User: The target is the clostridial hydrogenase maturation factor HypA.

Target sequence: MHELAVTQSILKICIDEGEKYNVKRIKKLNIKVGELTDLVPSCISYYFKIVAKDTIAEEAEINIEKIKVAITCNKCGYKGELGENNYVCPKCKGNNYKIIKGREFYLDTMEVD

Starting nanobody, numbered sequentially: EVQLLESGGGEVQPGGSLRLSCAASGFSISIRGMSWYRQAPGKQREWVSTILVSGSTHYAESVKGRFTISRDNAKNTLYLQMSSLRAEDTAVYYCAKYRGYNLLLVDNEDAIDYWGQGTLVTVKP

The two are predicted to dock like this:
């Protein structure tokens, strides 16, 4: 997984949006990370602190929310979460399902001065 | 208001080429993950290609080497250059925007928050 590369992409978004709106300082970044990405929130925060040095995002508070795995079961139609450490549909116990949440990684919002 | 307007579809002979365009408004495509999807008659919509914020490009195996996704930030327009077209490429092609600033997803239809109306590509038998 490429935590450094994705943090650089987050910084690019911050700088480009900041230039567009003449922002001087970013206060907070709200980030969503899916459980299935294998991305570690503390690693994202660590790398962002490094890459954001001397930018408008240097002092930004990094808020990371995990997105739980959710499915639509192809067999029984269950739509919802799998629960922690489960790999089967909670209703029918099958494994023929589509993952609809849990693989995302995105910057949701940024708060500026 | 976010809008996606596809164009450039039409009829083409096998082996031919087309360039699809998706004019975006209400957001900047330069900092968004963007995708093309397609839906053949009677089939489910399937992923074709994605360009991420980083500029990284990704393709479905069925189109790899034949299709190229790109963007023109000055025109705020997403492109799909299609070459070596085959009958199985006949479909309505959709431009798609992921919610937020997508950094990783290359194919997740449930993470799409806006779709274009589609442009029809017909490859003659």
């Amino acid at each position: 997984m490429h935590e450094l590369a994705v943090t650089q992409s987050i910084l690019k978004i911050c700088i480009d949006e900041g230039e567009k709106y003449n922002v001087k300082r970013i206060k907070k970044l709200n980030i969503k990370v899916g459980e299935l990405t294998d991305l570690v929130p503390s690693c994202i925060s660590y790398y962002f602190k490094i890459v954001a040095k001397d930018t408008i995002a240097e002092e930004a508070e990094i808020n990371i929310e995990k997105i739980k795995v959710a499915i639509t079961c192809n067999k029984c139609g269950y739509k919802g979460e799998l629960g922690e450490n489960n790999y089967v549909c909670p209703k029918c116990k099958g494994n023929n399902y589509k993952i609809i949440k849990g693989r995302e990684f995105y910057l949701d919002t940024m708060e500026v001065d | 208001e976010v809008q996606l307007l596809e164009s450039g579809g039409g009829e083409v002979q096998p082996g031919g080429s087309l360039r699809l365009s998706c004019a975006a408004s209400g957001f900047s495509i330069s900092i968004r993950g963007m995708s093309w999807y397609r839906q053949a008659p009677g089939k489910q919509r399937e992923w074709v290609s994605t360009i991420l914020v980083s500029g990284s490009t990704h393709y479905a195996e069925s189109v790899k080497g034949r299709f190229t996704i790109s963007r023109d930030n000055a025109k705020n327009t997403l492109y799909l250059q299609m070459s070596s077209l085959r009958a199985e490429d006949t479909a309505v092609y959709y431009c798609a925007k992921y919610r937020g600033y997508n950094l990783l997803l290359v194919d997740n239809e449930d993470a799409i928050d806006y779709w274009g109306q589609g442009t029809l590509v017909t490859v003659k038998p």

Advisor: Every structure and outcome here is computed rather than measured.

User: Is it true that the binder edit Ile31Lys would leave predicted binding unaffected?

Advisor: No, predicted binding drops. Ile31, in CDR1, rests against the target's Ile13, Asp16 and Glu17. Lysine might seem suited to those acids, but the variant cannot be placed reliably, so the cause is unclear.

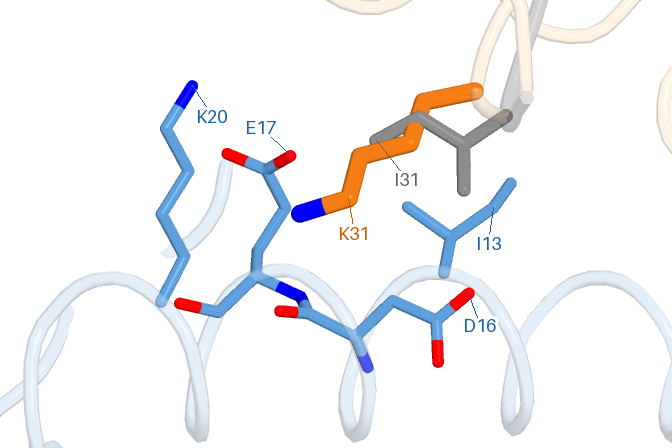
Ile31Lys overlaid on the earlier pose, with the old side chain gray, the new one orange, and target Ile13, Asp16, Glu17 and Lys20 blue. In every panel, a dashed line is a polar contact in that particular model; a bond that most other predictions lack is treated as absent in the text.

User: Is modelled binding diminished in the Asp107Tyr variant?

Advisor: Yes, it is predicted to be diminished. This CDR3 aspartate has no stable target contact, and the variant's placement is uncertain, so contacts do not explain the loss.

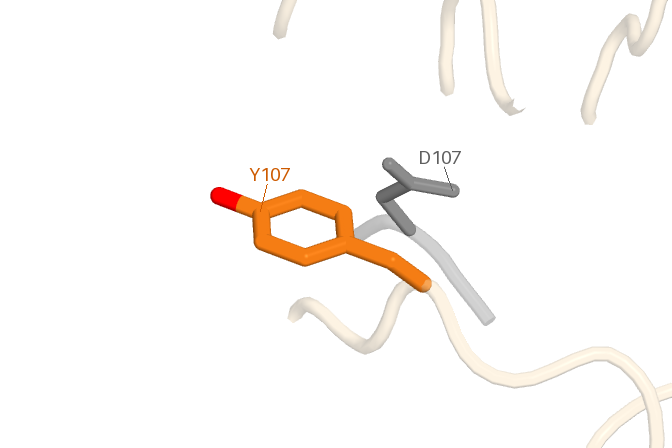
Asp107Tyr, with no target residue close enough to draw.

User: Does Asn102Asp reduce the predicted affinity?

Advisor: Yes, computed affinity falls. Asn102 in CDR3 only grazes the target's Phe105 and Tyr106, and with aspartate no dependable binding arrangement emerges. A negative charge may be unwelcome beside these aromatic residues.

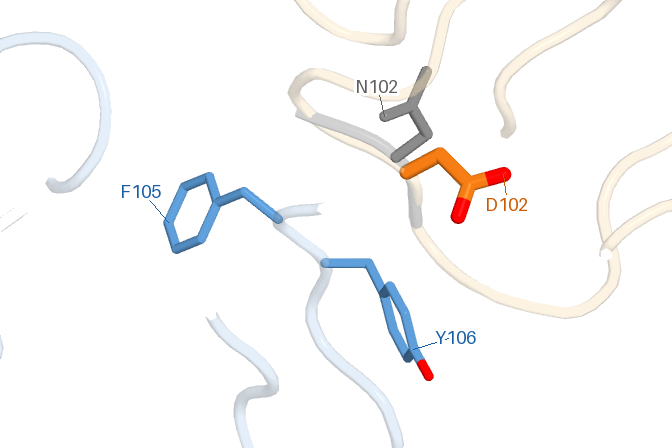
Asn102Asp beside target Phe105 and Tyr106.

User: Good or bad for predicted binding: Ile31Gln?

Advisor: Bad, in the prediction. Isoleucine's packing against target Ile13, Asp16 and Glu17 gives way to an uncertain complex. Both polar replacements lose, suggesting that this position prefers a hydrophobic side chain.

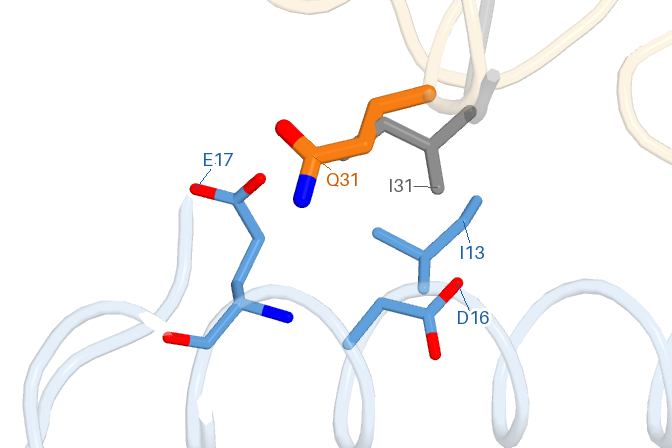
Ile31Gln overlaid on the earlier pose, with target Ile13, Asp16 and Glu17.

User: Can you tell me whether Asn102Gln improves computed affinity?

Advisor: Yes, predicted affinity improves, making this the best design so far. Where asparagine only brushes the target, glutamine hydrogen-bonds to the backbone of its Phe105 and lies against its Tyr106. The extra methylene probably brings the neutral amide within reach. Elsewhere, binder Val106 replaces Leu105 against target Arg103, and binder Ile31 loses touch with target Ile13 and Asp16.

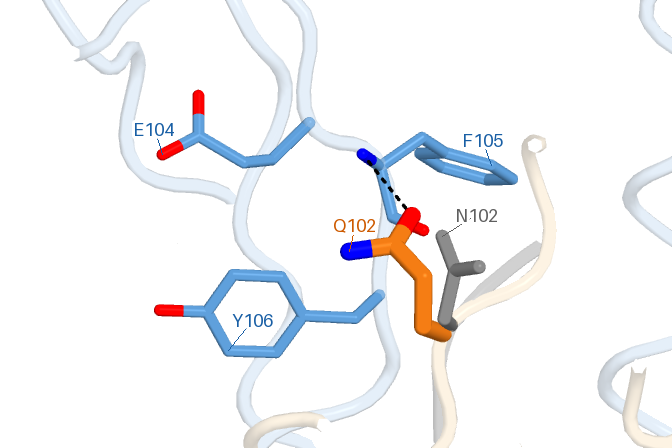
Asn102Gln beside target Glu104, Phe105 and Tyr106.

User: Would Ser54Gly leave modelled binding unaffected?

Advisor: Yes, predicted binding is essentially unaffected, and the edit is not kept. Neither residue makes a lasting target contact from this CDR2 position.

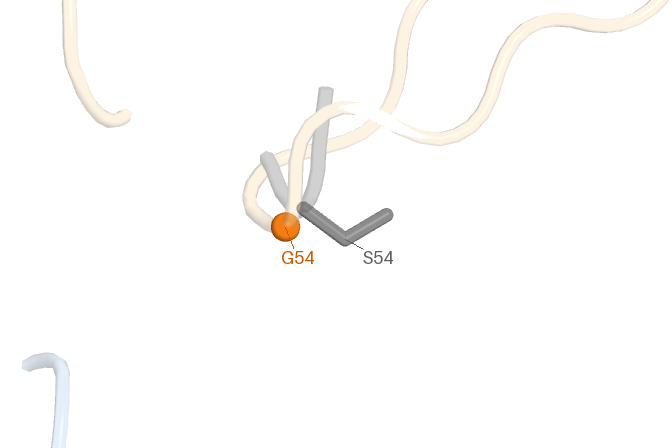
Ser54Gly, with no target residue close enough to draw.

User: Is computed binding diminished with Tyr101Met?

Advisor: Yes, the predicted loss is large. Tyr101 in CDR3 nestles against target Ile13, Glu17 and Leu107, hydrogen-bonds to Glu17, and pairs backbone to backbone with Leu107. The methionine variant has no reliable placement, perhaps because it lacks both the broad ring and the hydroxyl.

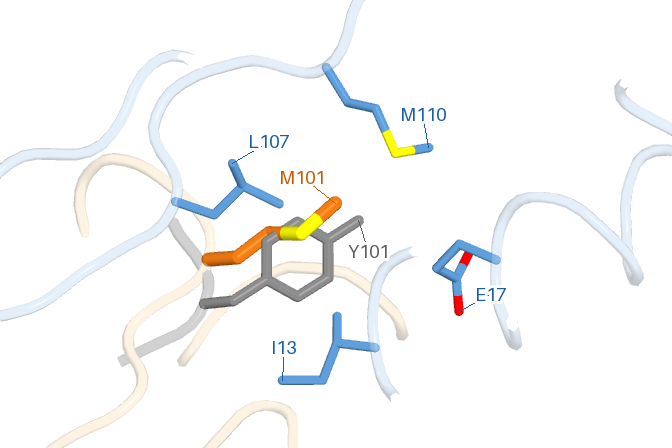
Tyr101Met among target Ile13, Glu17, Leu107 and Met110.

User: Does Arg99Met reduce the expected affinity?

Advisor: Yes, it is predicted to reduce it. Both residues at this CDR3 position lean on target Tyr106, but the variant loses the contact between binder Val106 and target Arg103. Arginine may therefore help indirectly, by positioning the loop.

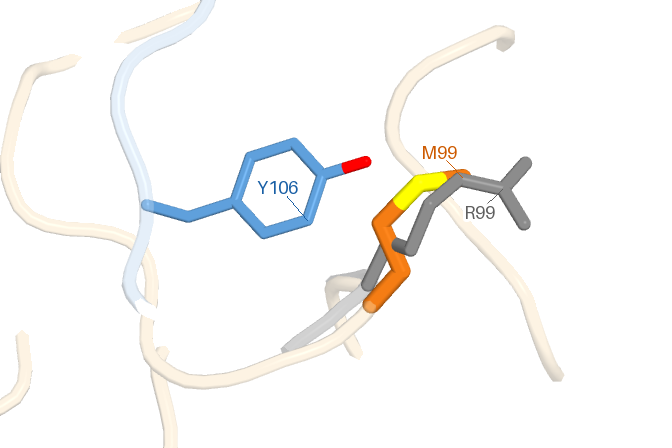
Arg99Met beside target Tyr106.

User: Good or bad for modelled binding: Ile112Met?

Advisor: Good, by prediction, so it joins Gln102 in the best design so far. Neither side chain at this CDR3 position consistently touches the target, leaving the gain unexplained by contacts.

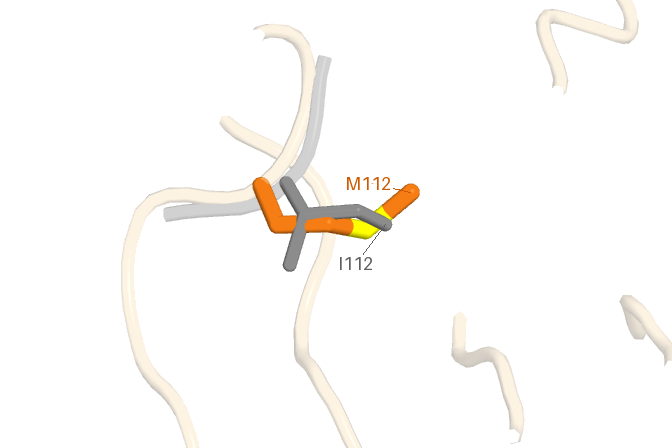
Ile112Met, with no target residue close enough to draw.

User: Does Gln102Phe improve predicted affinity?

Advisor: No, computed affinity drops sharply. Binder Gln102 sits against target Glu104 and Tyr106 and hydrogen-bonds to the Phe105 backbone, whereas phenylalanine yields no trustworthy complex. Its ring cannot make that bond and may be too bulky.

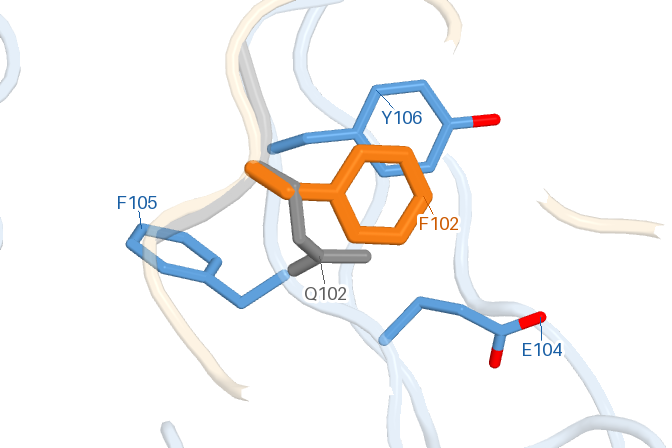
Gln102Phe beside target Glu104, Phe105 and Tyr106.

User: Is it true that Ser30Ala would leave computed binding unaffected?

Advisor: Yes, the prediction hardly moves, and serine stays. Alanine gives up only a glancing contact between CDR1 and target Lys20, which apparently matters little.

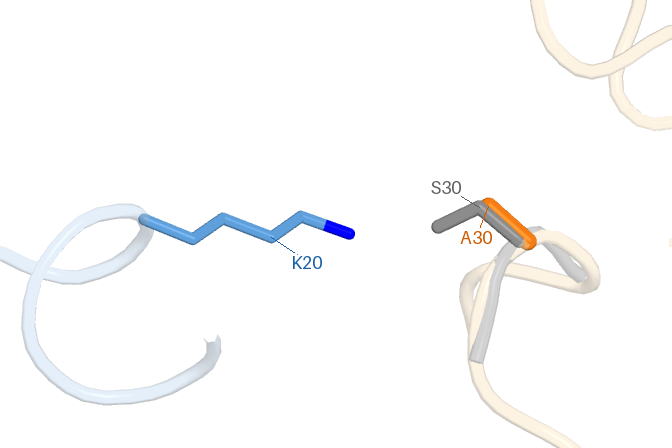
Ser30Ala near target Lys20.

User: Is predicted binding diminished in the Leu104Gly variant?

Advisor: Yes, modelled binding is greatly diminished. Leu104 in CDR3 presses against target Phe105, which glycine scarcely reaches. Removing the side chain probably costs hydrophobic packing and may also loosen the loop.

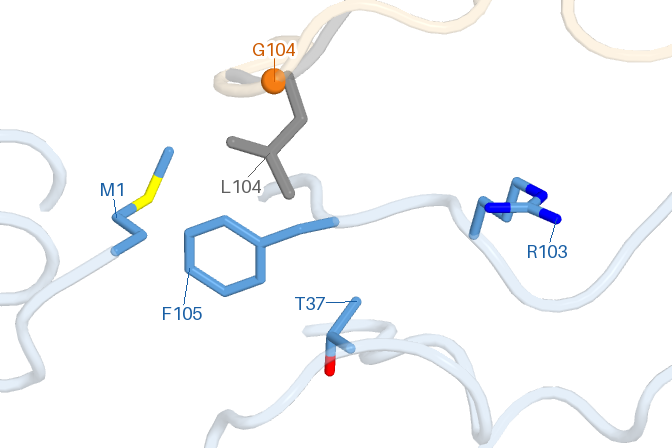
Leu104Gly with target Met1, Thr37, Arg103 and Phe105.

User: Does Leu103Ile reduce modelled affinity?

Advisor: No, predicted affinity stays about the same, and leucine is retained. This CDR3 leucine touches target Ser9 and Phe105 and shares a backbone hydrogen bond with the latter. Isoleucine keeps all of that and adds target Val6, Ile10 and Ile13, so extra contacts need not mean a better design.

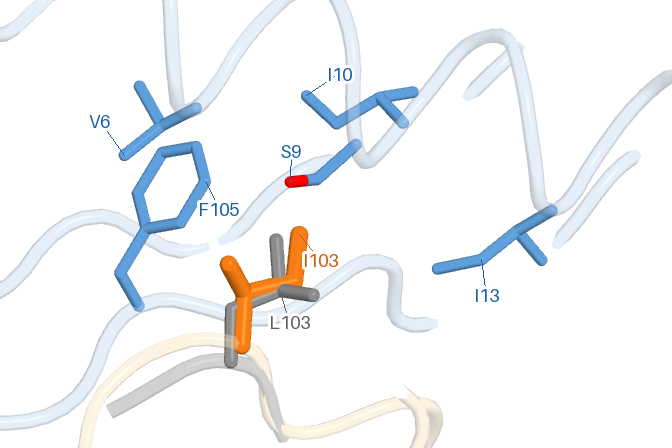
Leu103Ile among target Val6, Ser9, Ile10, Ile13 and Phe105.

User: Good or bad for computed binding: His58Tyr?

Advisor: Neither, in the prediction, so it is not carried forward. This CDR2 position has no steady partner on the target either way. Binder Leu103 loses contact with target Ser9 at no evident cost.

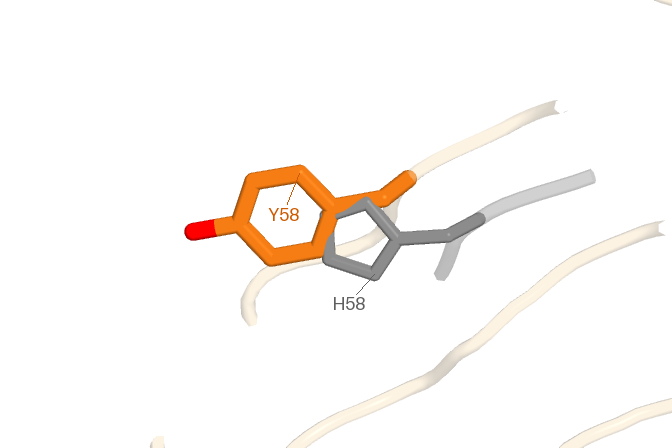
His58Tyr, with no target residue close enough to draw.

User: Can you tell me whether Asn108Asp improves expected affinity?

Advisor: No, predicted affinity drops. This CDR3 residue trades packing against target Ile100 for a salt bridge with target Lys98, while binder Leu103 shifts from target Ser9 to Ile10. The charge pair may not repay the lost packing and the cost of shedding water.

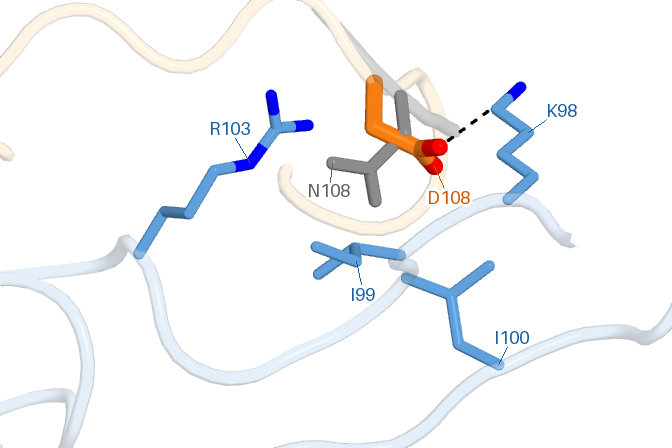
Asn108Asp with target Lys98, Ile99, Ile100 and Arg103.

User: Would Tyr101Lys leave predicted binding unaffected?

Advisor: No, computed binding falls steeply. Tyrosine links target Ile13 and Glu17 in the helix with Leu107 in the strand, while the lysine variant finds no convincing position. A flexible, charged chain seems a poor substitute on this partly hydrophobic surface, even with Glu17 nearby.

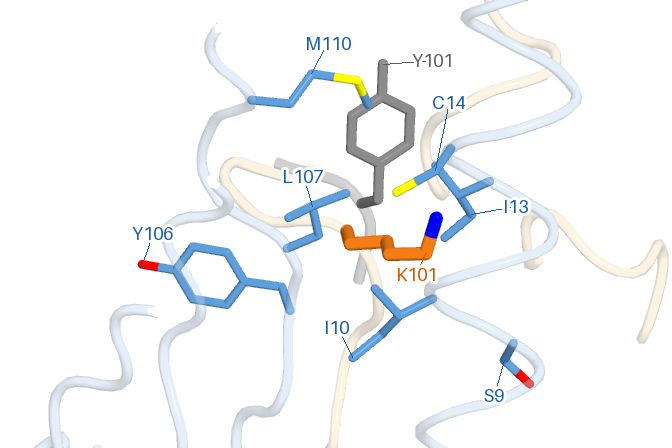
Tyr101Lys overlaid on the earlier pose, with target Ser9, Ile10, Ile13, Cys14, Tyr106, Leu107 and Met110.

User: Is modelled binding diminished with Val106Asp?

Advisor: Yes, it is predicted to weaken. Val106 in CDR3 rests on target Arg103 and Glu104, and aspartate puts a like charge near that glutamate, probably causing repulsion. Binder Gln102 also loses its bond to target Phe105 and its contact with target Tyr106, though binder Leu103 now touches that tyrosine.

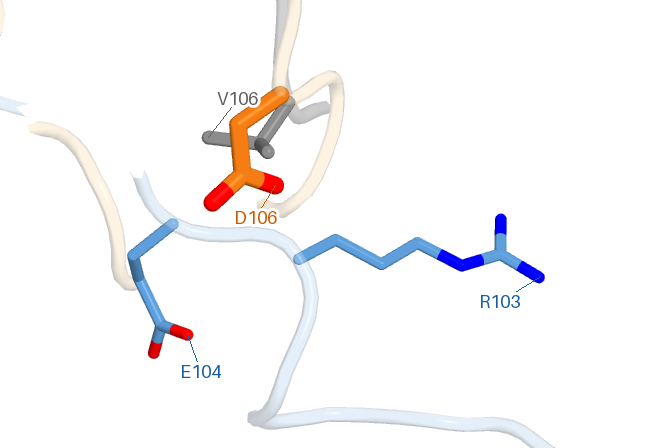
Val106Asp beside target Arg103 and Glu104.

User: Does Asp110Tyr reduce computed affinity?

Advisor: No, it raises predicted affinity and enters the best design so far. Aspartate at this CDR3 position only skims target Lys79 and Ile100, whereas tyrosine settles against both. Its ring plausibly suits the isoleucine and the lysine's hydrocarbon stem. Binder Leu103 meanwhile loses contact with target Ser9.

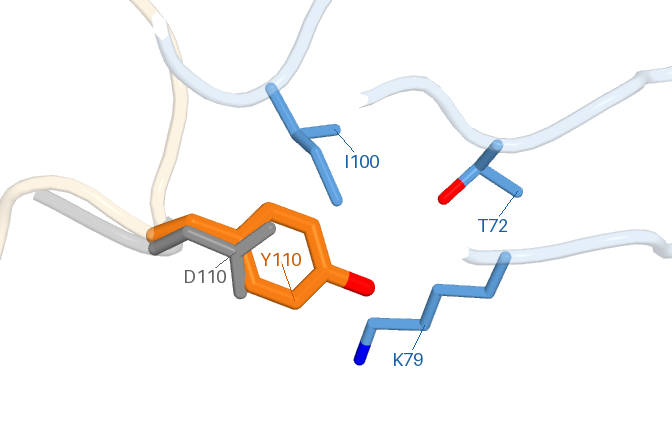
Asp110Tyr with target Thr72, Lys79 and Ile100.

User: Good or bad for predicted binding: Tyr101Leu?

Advisor: Very bad, by prediction. Tyrosine's packing on target Ile13 and its hydrogen bonds to target Glu17 and Leu107 give way to an unreliable complex. Alongside methionine and lysine, this suggests that neither hydrophobicity nor length replaces tyrosine, although no trial separates its ring from its hydroxyl.

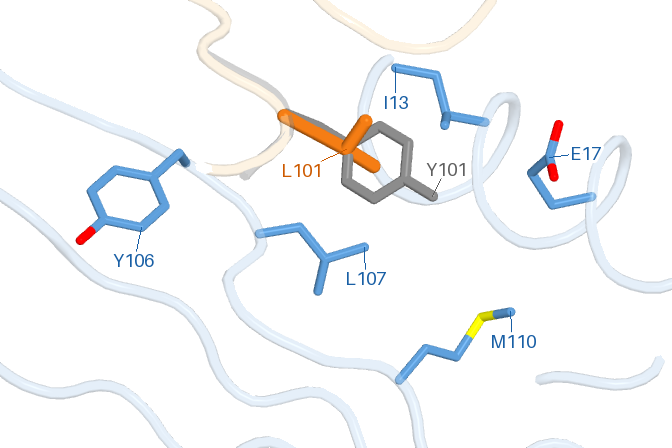
Tyr101Leu among target Ile13, Glu17, Tyr106, Leu107 and Met110.

User: Which design is best overall?

Advisor: The one combining Asn102Gln, Ile112Met and Asp110Tyr. It is predicted to bind far better than the start, with a confidently modelled interface.

Its sequence: EVQLLESGGGEVQPGGSLRLSCAASGFSISIRGMSWYRQAPGKQREWVSTILVSGSTHYAESVKGRFTISRDNAKNTLYLQMSSLRAEDTAVYYCAKYRGYQLLLVDNEYAMDYWGQGTLVTVKP

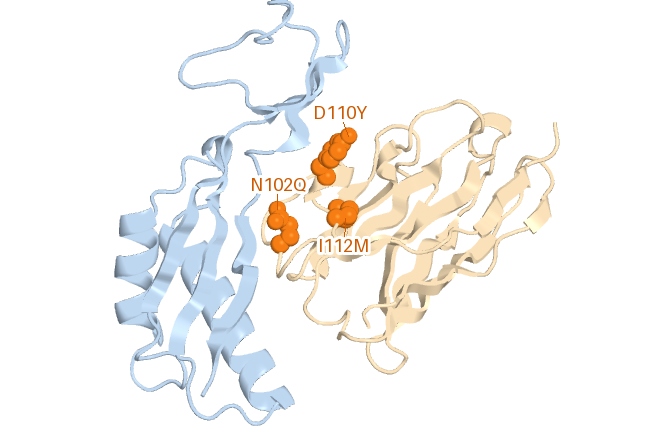
The whole final complex, with the target pale blue, the binder pale orange, and side chains that differ from the start as orange spheres.

User: What does this target want from a binder?

Advisor: The predictions favor a CDR3 whose Tyr101 and Leu103 pair their backbones with the target strand at Leu107 and Phe105. On the binder, they favor tyrosine at 101 to reach the target helix, glutamine at 102 against target Glu104 and Tyr106, leucine or isoleucine at 103, and leucine at 104 against target Phe105. The hydrogen bond from Gln102 is absent in the final model, so its fit may matter as much as that bond.

Around this core, they favor binder Tyr110 against target Lys79 and Ile100, hydrophobic Ile31 and Val106, and keeping Arg99 and Asn108. Binder Asp107 and Met112 are also preferred, for reasons the contacts do not show.

They argue against replacing binder Tyr101, and against phenylalanine at 102, glycine at 104, lysine or glutamine at 31, and aspartate at 102, 106 or 108, even where it gains a salt bridge.